The target is beta-hydroxyacyl-ACP dehydratase from Companilactobacillus.

Target sequence: MTTKPENLIPQRYPFEFIDKFVRVEAGVEASAIKLISINEWFFSQDNPNNLIVPRPFVIEMMAQTGVGAILSLHEGENLNVFFGGIRNAMFFKDIVPGDVLNITVKMKKIKGKVGLGSGIVLRNEVVICKADLIFIIEG

Starting nanobody, numbered sequentially along its chain: EVQLVESGGGLVQPGGSLRLSCAASGGTFGVGAMGWFRQAPGKEREFVAAIGLMVGLTAYADSVKGRFTISADNSKNTAYLQMNSLKPEDTAVYYCAKKLLLKRFDWGQGTLVTVSS

Modelled complex:
Amino acid sequence: MTTKPENLIPQRYPFEFIDKFVRVEAGVEASAIKLISINEWFFSQDNPNNLIVPRPFVIEMMAQTGVGAILSLHEGENLNVFFGGIRNAMFFKDIVPGDVLNITVKMKKIKGKVGLGSGIVLRNEVVICKADLIFIIEG
Amino acid sequence: EVQLVESGGGLVQPGGSLRLSCAASGGTFGVGAMGWFRQAPGKEREFVAAIGLMVGLTAYADSVKGRFTISADNSKNTAYLQMNSLKPEDTAVYYCAKKLLLKRFDWGQGTLVTVSS
Repeated sequence: MTTKPENLIPQRYPFEFIDKFVRVEAGVEASAIKLISINEWFFSQDNPNNLIVPRPFVIEMMAQTGVGAILSLHEGENLNVFFGGIRNAMFFKDIVPGDVLNITVKMKKIKGKVGLGSGIVLRNEVVICKADLIFIIEG
Repeated sequence: EVQLVESGGGLVQPGGSLRLSCAASGGTFGVGAMGWFRQAPGKEREFVAAIGLMVGLTAYADSVKGRFTISADNSKNTAYLQMNSLKPEDTAVYYCAKKLLLKRFDWGQGTLVTVSS
């Protein structure tokens, strides 16, 4: 019995940048988990032979984690939070299917409309990525 | 809660172009992602394109790569889908969707695109 597999690839949902928040301290810190599955939509974007998480997705994961800390400080408000950029980004190791990522963003300063955060991504206690994150907060 | 209003659908000849817009109101804009899905008669809803609103990373279904371009204008709380080189198989109701962090998708009501001679 032979089955052709090309019609069996499940539809993936993009935009699943983090799977859950583990800790949120309003205006101070947030931590999240992301499990990297082989079925992630970003693996089929370019070449199916390249099963490495693109660096921009890692930045998005950190940014969305940091937003959790910012929005929790302003609960009940219709607050817009925009990404202002990154600084000092360092990527030490590739991320592949099967990895479980622990993402932490600590808010260094929230002053006026600007939030500055420090992001770190761990895999099994090993630092995978670090970056400084800039958020623009408009309400 | 977020309300999404699509516009820009219509009847177009094969090879033609359309630009869909999705205006978001209420809720938080600039965070999460927005995208487009489509549903042809008798078929399941399928992914078309998406953009991460913070970093601007885009994704496309293979069937539309090179022909469709997604973009967002945070100052207008609006996402756009520029559809070029349209084919009859692009005929569908196009739905805008928005996702805020871990929440479920919010959906628009859809706009019909018909590609026919």

None of these binders has been made or tested; every structure and binding effect is a computed prediction.

## Round 1: Lys99

Does K99N, in CDR3, disrupt the binder's association with the target?

Prediction: Yes, association is disrupted, so the starting design remains the parent sequence, the best so far. Lys99 lies against the target's Phe15, and the shorter asparagine may be unable to reach that ring. The variant has no reliable modelled position to confirm this.

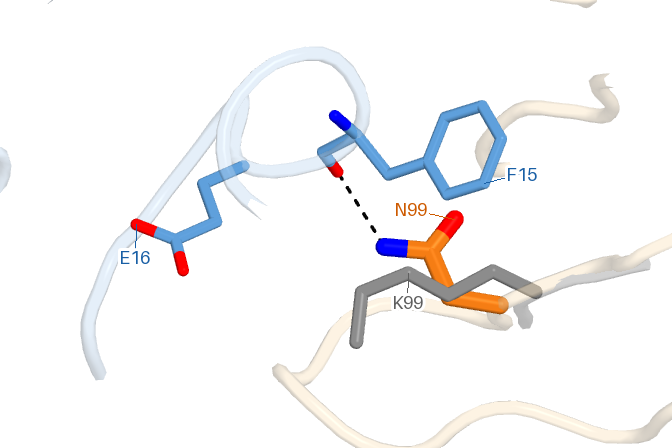
K99N near target Phe15 and Glu16, with the old side chain gray, the new one orange and target residues blue. Throughout, dashed lines are the polar contacts of just the one model drawn; only those that persist from model to model count as bonds in the text.

## Round 2: Leu101

Quick check on L101N, also in CDR3: gain, loss, or wash?

Prediction: Loss, and the swap is dropped. Leu101 rests on the target's Phe21 and Gln64. The variant cannot be placed with confidence, but a polar amide is probably a poor substitute for leucine beside an aromatic ring.

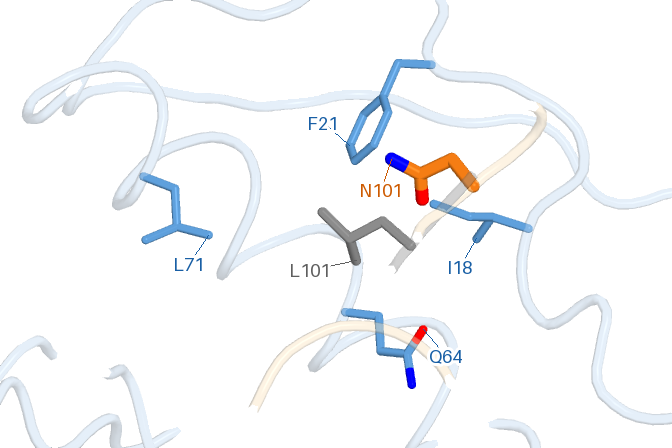
L101N with target Ile18, Phe21, Gln64 and Leu71.

## Round 3: Gly27

Is the G27T variant the better binder here?

Prediction: No, it is comparable, and the parent sequence stands. In CDR1, Gly27 only grazes the target's Asn78 and Asn80, and threonine finds no lasting contact.

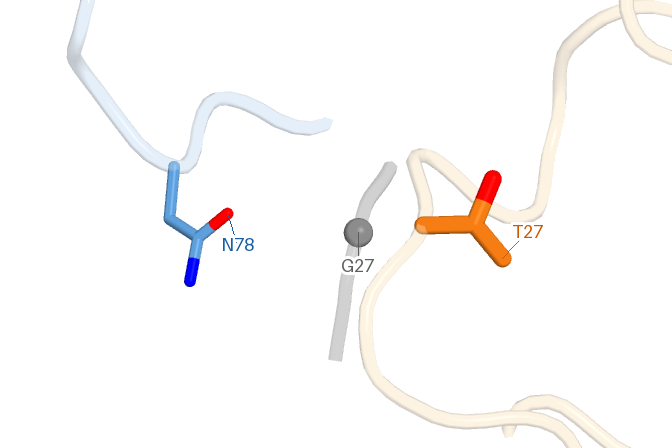
G27T beside target Asn78.

## Round 4: Gly32

Does G32R, in CDR1, weaken association with the target?

Prediction: Yes, severely, so glycine stays. Gly32 sits just within reach of the target's Glu60 and Gln64. With arginine, no dependable binding arrangement emerges, perhaps because there is too little room for so long a side chain.

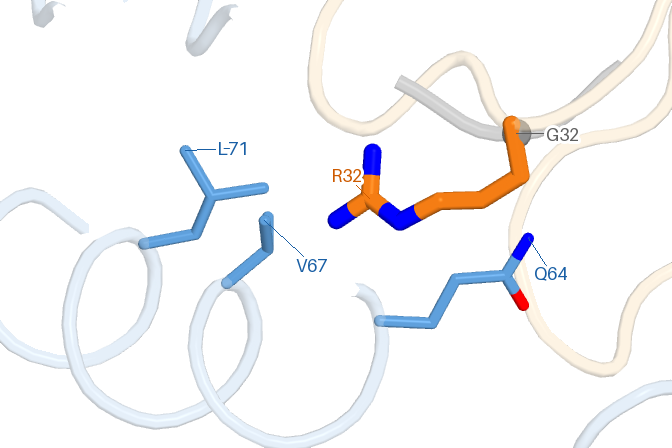
G32R with target Gln64, Val67 and Leu71.

## Round 5: Gly56

What does G56Y bring in CDR2: gain, loss, or wash?

Prediction: Wash, and it is not kept. Gly56 brushes the target's Glu60, while tyrosine has no steady partner. Elsewhere, binder Arg45 meets target Pro5 and binder Val55 leaves target Ile59, changes that may offset each other.

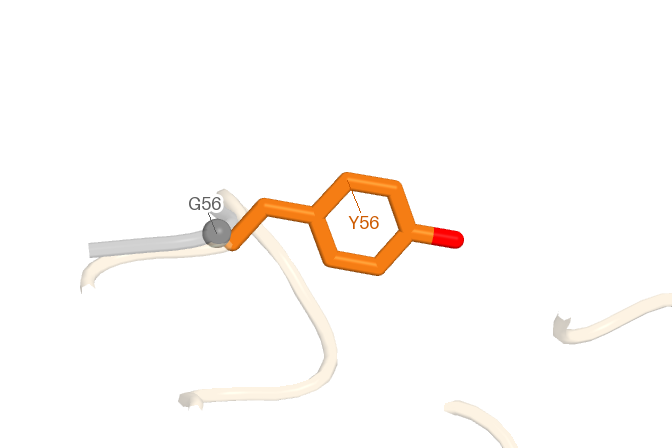
G56Y, with no target residue close enough to draw.

## Round 6: Leu57

Does L57M, in CDR2, make the better binder?

Prediction: No, a comparable one, so the parent sequence is unchanged. Leu57 leans on the target's Pro56 and Phe57. Methionine keeps both and also reaches the target's Trp41 and Pro54, showing that a wider reach need not improve a design.

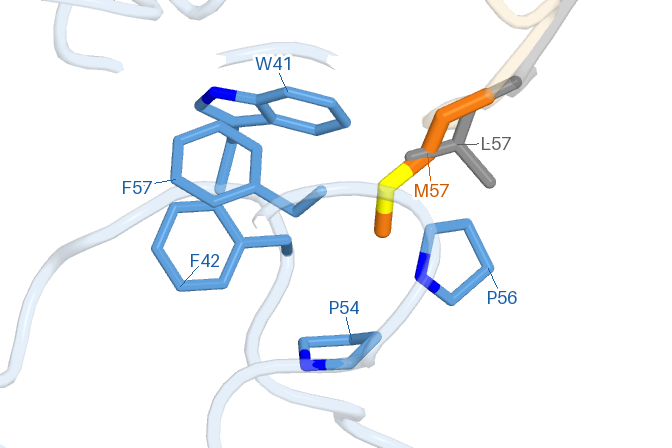
L57M among target Trp41, Phe42, Pro54, Pro56 and Phe57.

## Round 7: Leu57

Does L57P disrupt the binder's association with the target?

Prediction: No, association is promoted, and L57P enters the parent sequence. Proline retains the contacts with target Pro56 and Phe57 and adds Glu60, which also gains a hydrogen bond from the backbone of binder Leu53. The binder's Phe37 and Ala50 pick up target Phe15 and Trp41, respectively, while its Val31 loses target Val81.

Unlike leucine or methionine, proline restricts the backbone, so it may hold CDR2 in a shape that suits Glu60.

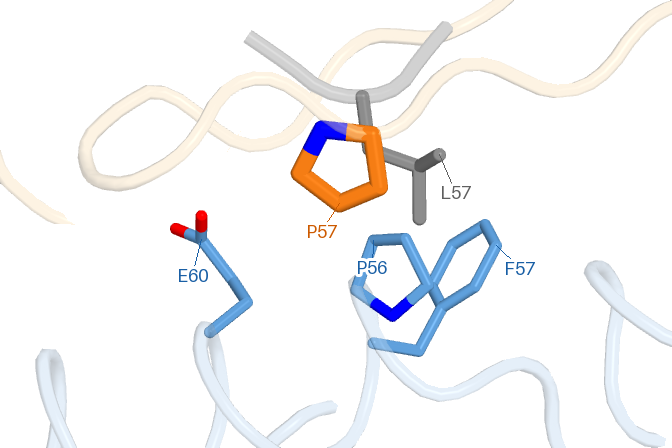
L57P with target Pro56, Phe57 and Glu60.

## Round 8: Gly52

Quick check on G52S, in CDR2: gain, loss, or wash?

Prediction: Loss, so glycine remains. Gly52 lightly touches the target's Phe17, Trp41 and Glu60. Serine forms a hydrogen bond to Glu60, but the binder shifts. Its Gly32 loses a backbone hydrogen bond to target Gln64, and its Phe37 and Ala50 leave target Phe15 and Trp41. Making room for serine seems to cost more than the new bond returns.

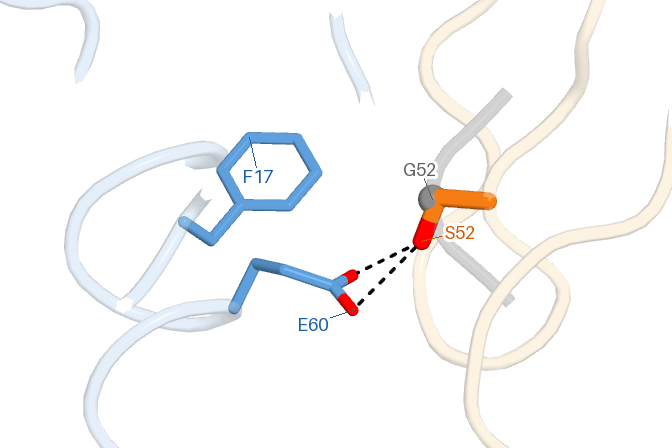
G52S beside target Phe17 and Glu60.

## Round 9: Gly30

Is the G30S variant, altered in CDR1, the better binder?

Prediction: Yes, and it becomes the parent sequence. Gly30 scarcely reaches the target's Val81. Ser30 hydrogen-bonds to that residue's backbone and uses its own backbone to bond with target Gln64. Binder Met54 also gains contact with Val81.

The small hydroxyl group plausibly anchors the loop, outweighing the contacts lost between binder Val31 and target Val67 and between binder Phe47 and target Pro14.

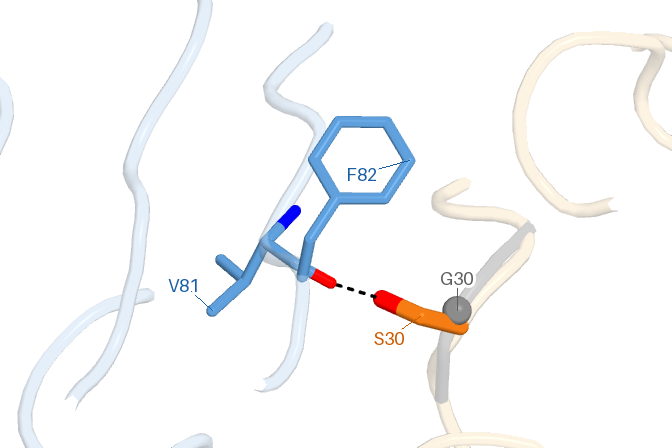
G30S next to target Val81 and Phe82.

## Round 10: Gly56

Does G56D interfere with association?

Prediction: Yes, and the swap is discarded. In the current parent sequence, the Gly56 backbone hydrogen-bonds to target Glu60. Aspartate keeps only a faint touch there, though binder Asp62 gains contact with target Gln45. Since tyrosine is tolerated in an earlier parent sequence, repulsion between two negative charges is a likelier cause than size.

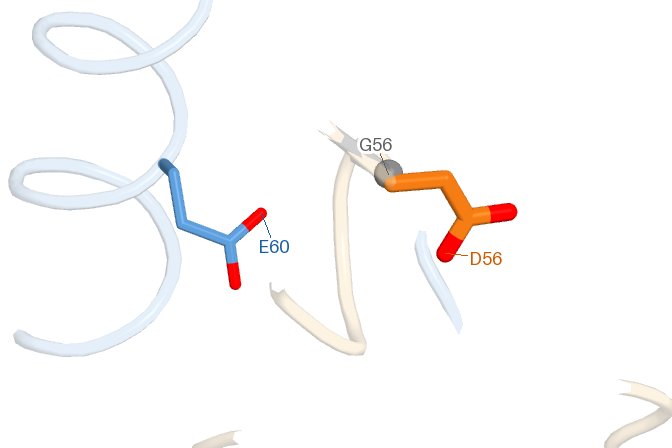
G56D beside target Glu60.

## Round 11: Thr58

How does T58Y fare in CDR2: gain, loss, or wash?

Prediction: A large loss, so threonine stays. Thr58 makes only marginal contact with the target's Phe57, and the variant's placement is uncertain. The contacts do not explain so large a drop, though the bulky ring might crowd the interface.

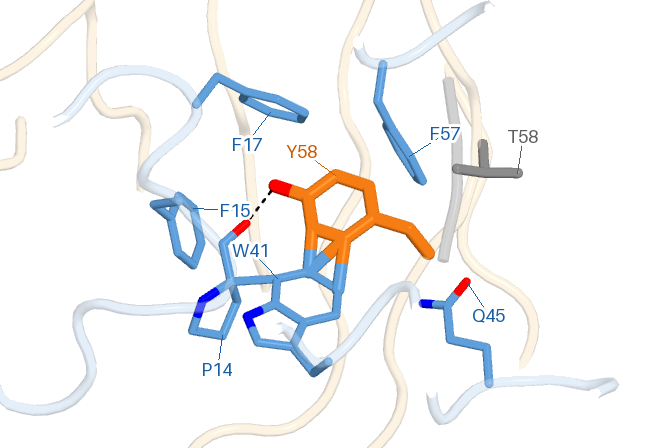
T58Y with target Pro14, Phe15, Phe17, Trp41, Gln45 and Phe57.

## Round 12: Val55

Is V55I, in CDR2, an improvement on the parent sequence?

Prediction: No, it is comparable and is not adopted. Both branched side chains sit against the target's Ile59, Glu60 and Phe83, with the same backbone hydrogen bond to Glu60. Contacts elsewhere reshuffle: target Glu16, for example, loses packing with binder Lys99 but gains a bond to the backbone of binder Leu102.

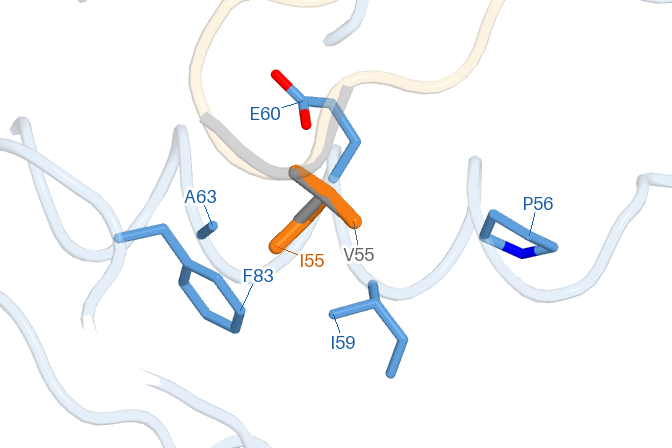
V55I among target Pro56, Ile59, Glu60, Ala63 and Phe83.

## Round 13: Leu53

Does L53I, in CDR2, disrupt association?

Prediction: Yes, so leucine is retained. The backbone hydrogen bond to target Glu60 survives, but binder Thr28 loses its bond to the backbone of target Leu79, and binder Ser30 and Met54 both let go of target Gln64. New contacts with target Val67 and Lys20 apparently do not compensate. Isoleucine branches closer to the backbone, which may displace its neighbours.

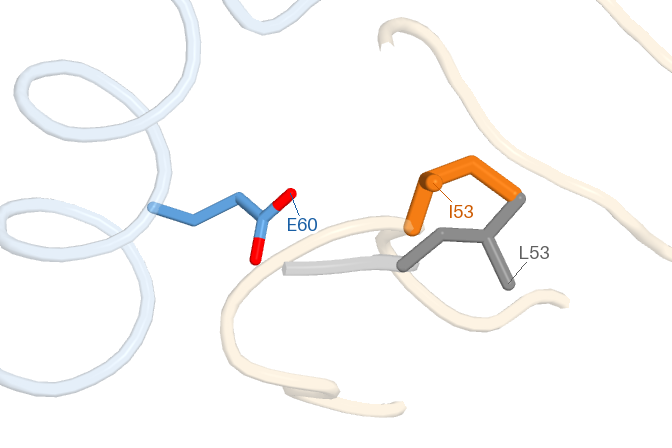
L53I near target Glu60.

## Round 14: Leu102

Quick check on L102G, in CDR3: gain, loss, or wash?

Prediction: Gain, and the swap joins the parent sequence. Leu102 lies across the target's Ile18, Asp19 and Phe21. Glycine gives up that packing and forms a backbone hydrogen bond to target Glu16, while binder Leu101 loses contact with target Gln64. A more flexible backbone may let the loop turn toward the glutamate.

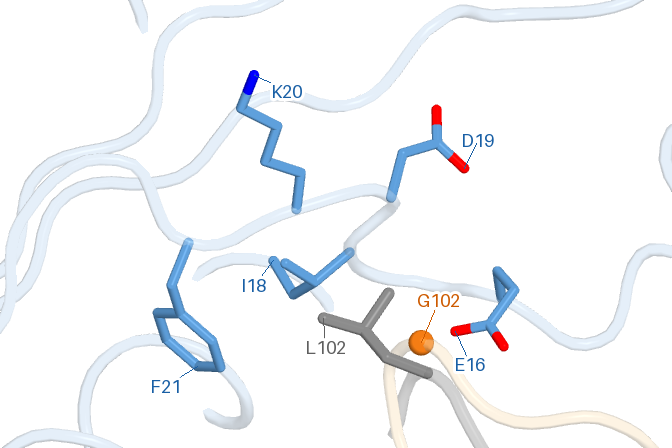
L102G with target Glu16, Ile18, Asp19, Lys20 and Phe21.

## Round 15: Met54

Is the M54F variant, altered in CDR2, the better binder?

Prediction: No, it is far worse, and methionine stays. Met54 nestles among the target's Ala63, Gln64, Val67, Val81, Phe82, Phe83 and Phe135. Phenylalanine keeps all but Gln64, along with the backbone bond to target Glu60, yet binder Ser30 also loses its bond to Gln64.

These changes look modest for such a drop. A rigid ring may fit this largely hydrophobic pocket less well than flexible methionine.

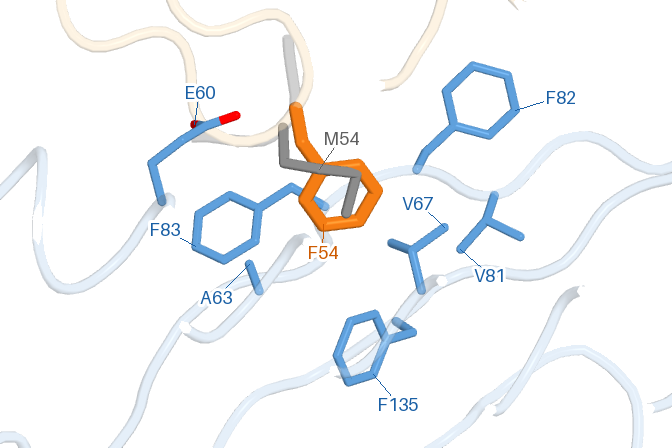
M54F among target Glu60, Ala63, Val67, Val81, Phe82, Phe83 and Phe135.

## Round 16: Val31

Does V31S, in CDR1, weaken association?

Prediction: Yes, and the parent sequence holds. Val31 skims the target's Gln64, Val67 and Leu71. Serine no longer reaches Val67, and binder Phe47 loses contact with target Phe15. Even light contact with this mostly nonpolar patch may favor valine over a polar residue.

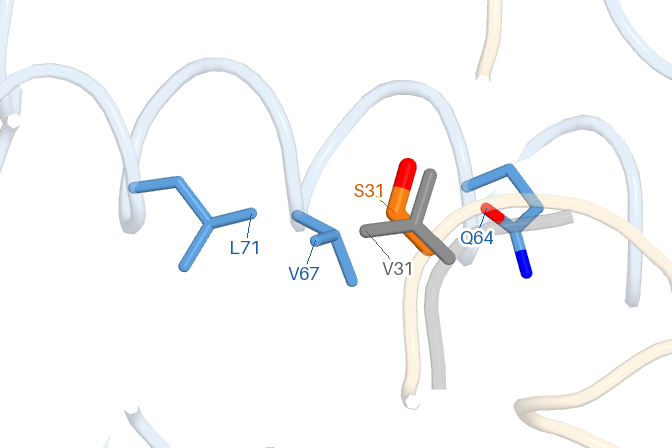
V31S near target Gln64, Val67 and Leu71.

## What this target wants

The best design is G30S+L57P+L102G. It is predicted to be a far better binder than the start, with moderate confidence in its modelled interface.

Final sequence: EVQLVESGGGLVQPGGSLRLSCAASGGTFSVGAMGWFRQAPGKEREFVAAIGLMVGPTAYADSVKGRFTISADNSKNTAYLQMNSLKPEDTAVYYCAKKLLGKRFDWGQGTLVTVSS

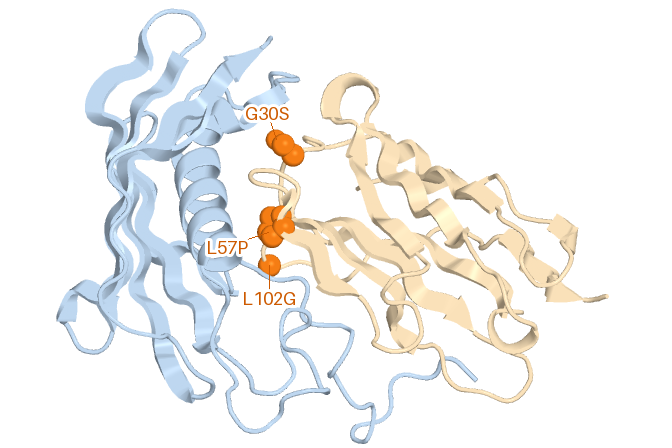
The final complex, with the target pale blue, the binder pale orange and the side chains that differ from the start as orange spheres.

The predictions favor nonpolar packing of the right shape. In CDR2, that means flexible Met54 in the pocket lined by target Val67, Phe83 and Phe135, valine or isoleucine at 55, and Pro57 against target Pro56 and Phe57. In CDR3, it means Leu101 on target Ile18 and Phe21, and the long, positive Lys99, which lies on target Phe15 and forms a salt bridge with target Glu16. The binder's Ala33, Phe37, Phe47, Ala50 and Phe105 also surround Phe15, though no swap tests them.

They also favor loops placed for hydrogen bonding. The binder's backbone from 53 to 56 engages target Glu60, its small Ser30 and Gly32 engage target Gln64, and its Gly102 engages target Glu16. Binder Thr28 and Ser30 bond to the target's backbone at Leu79 and Val81.

In the binder, the predictions argue against bulky replacements at 32 and 58, even serine at 52, isoleucine at 53, an aromatic ring at 54, negative charge at 56, and short polar side chains at 31, 99 and 101.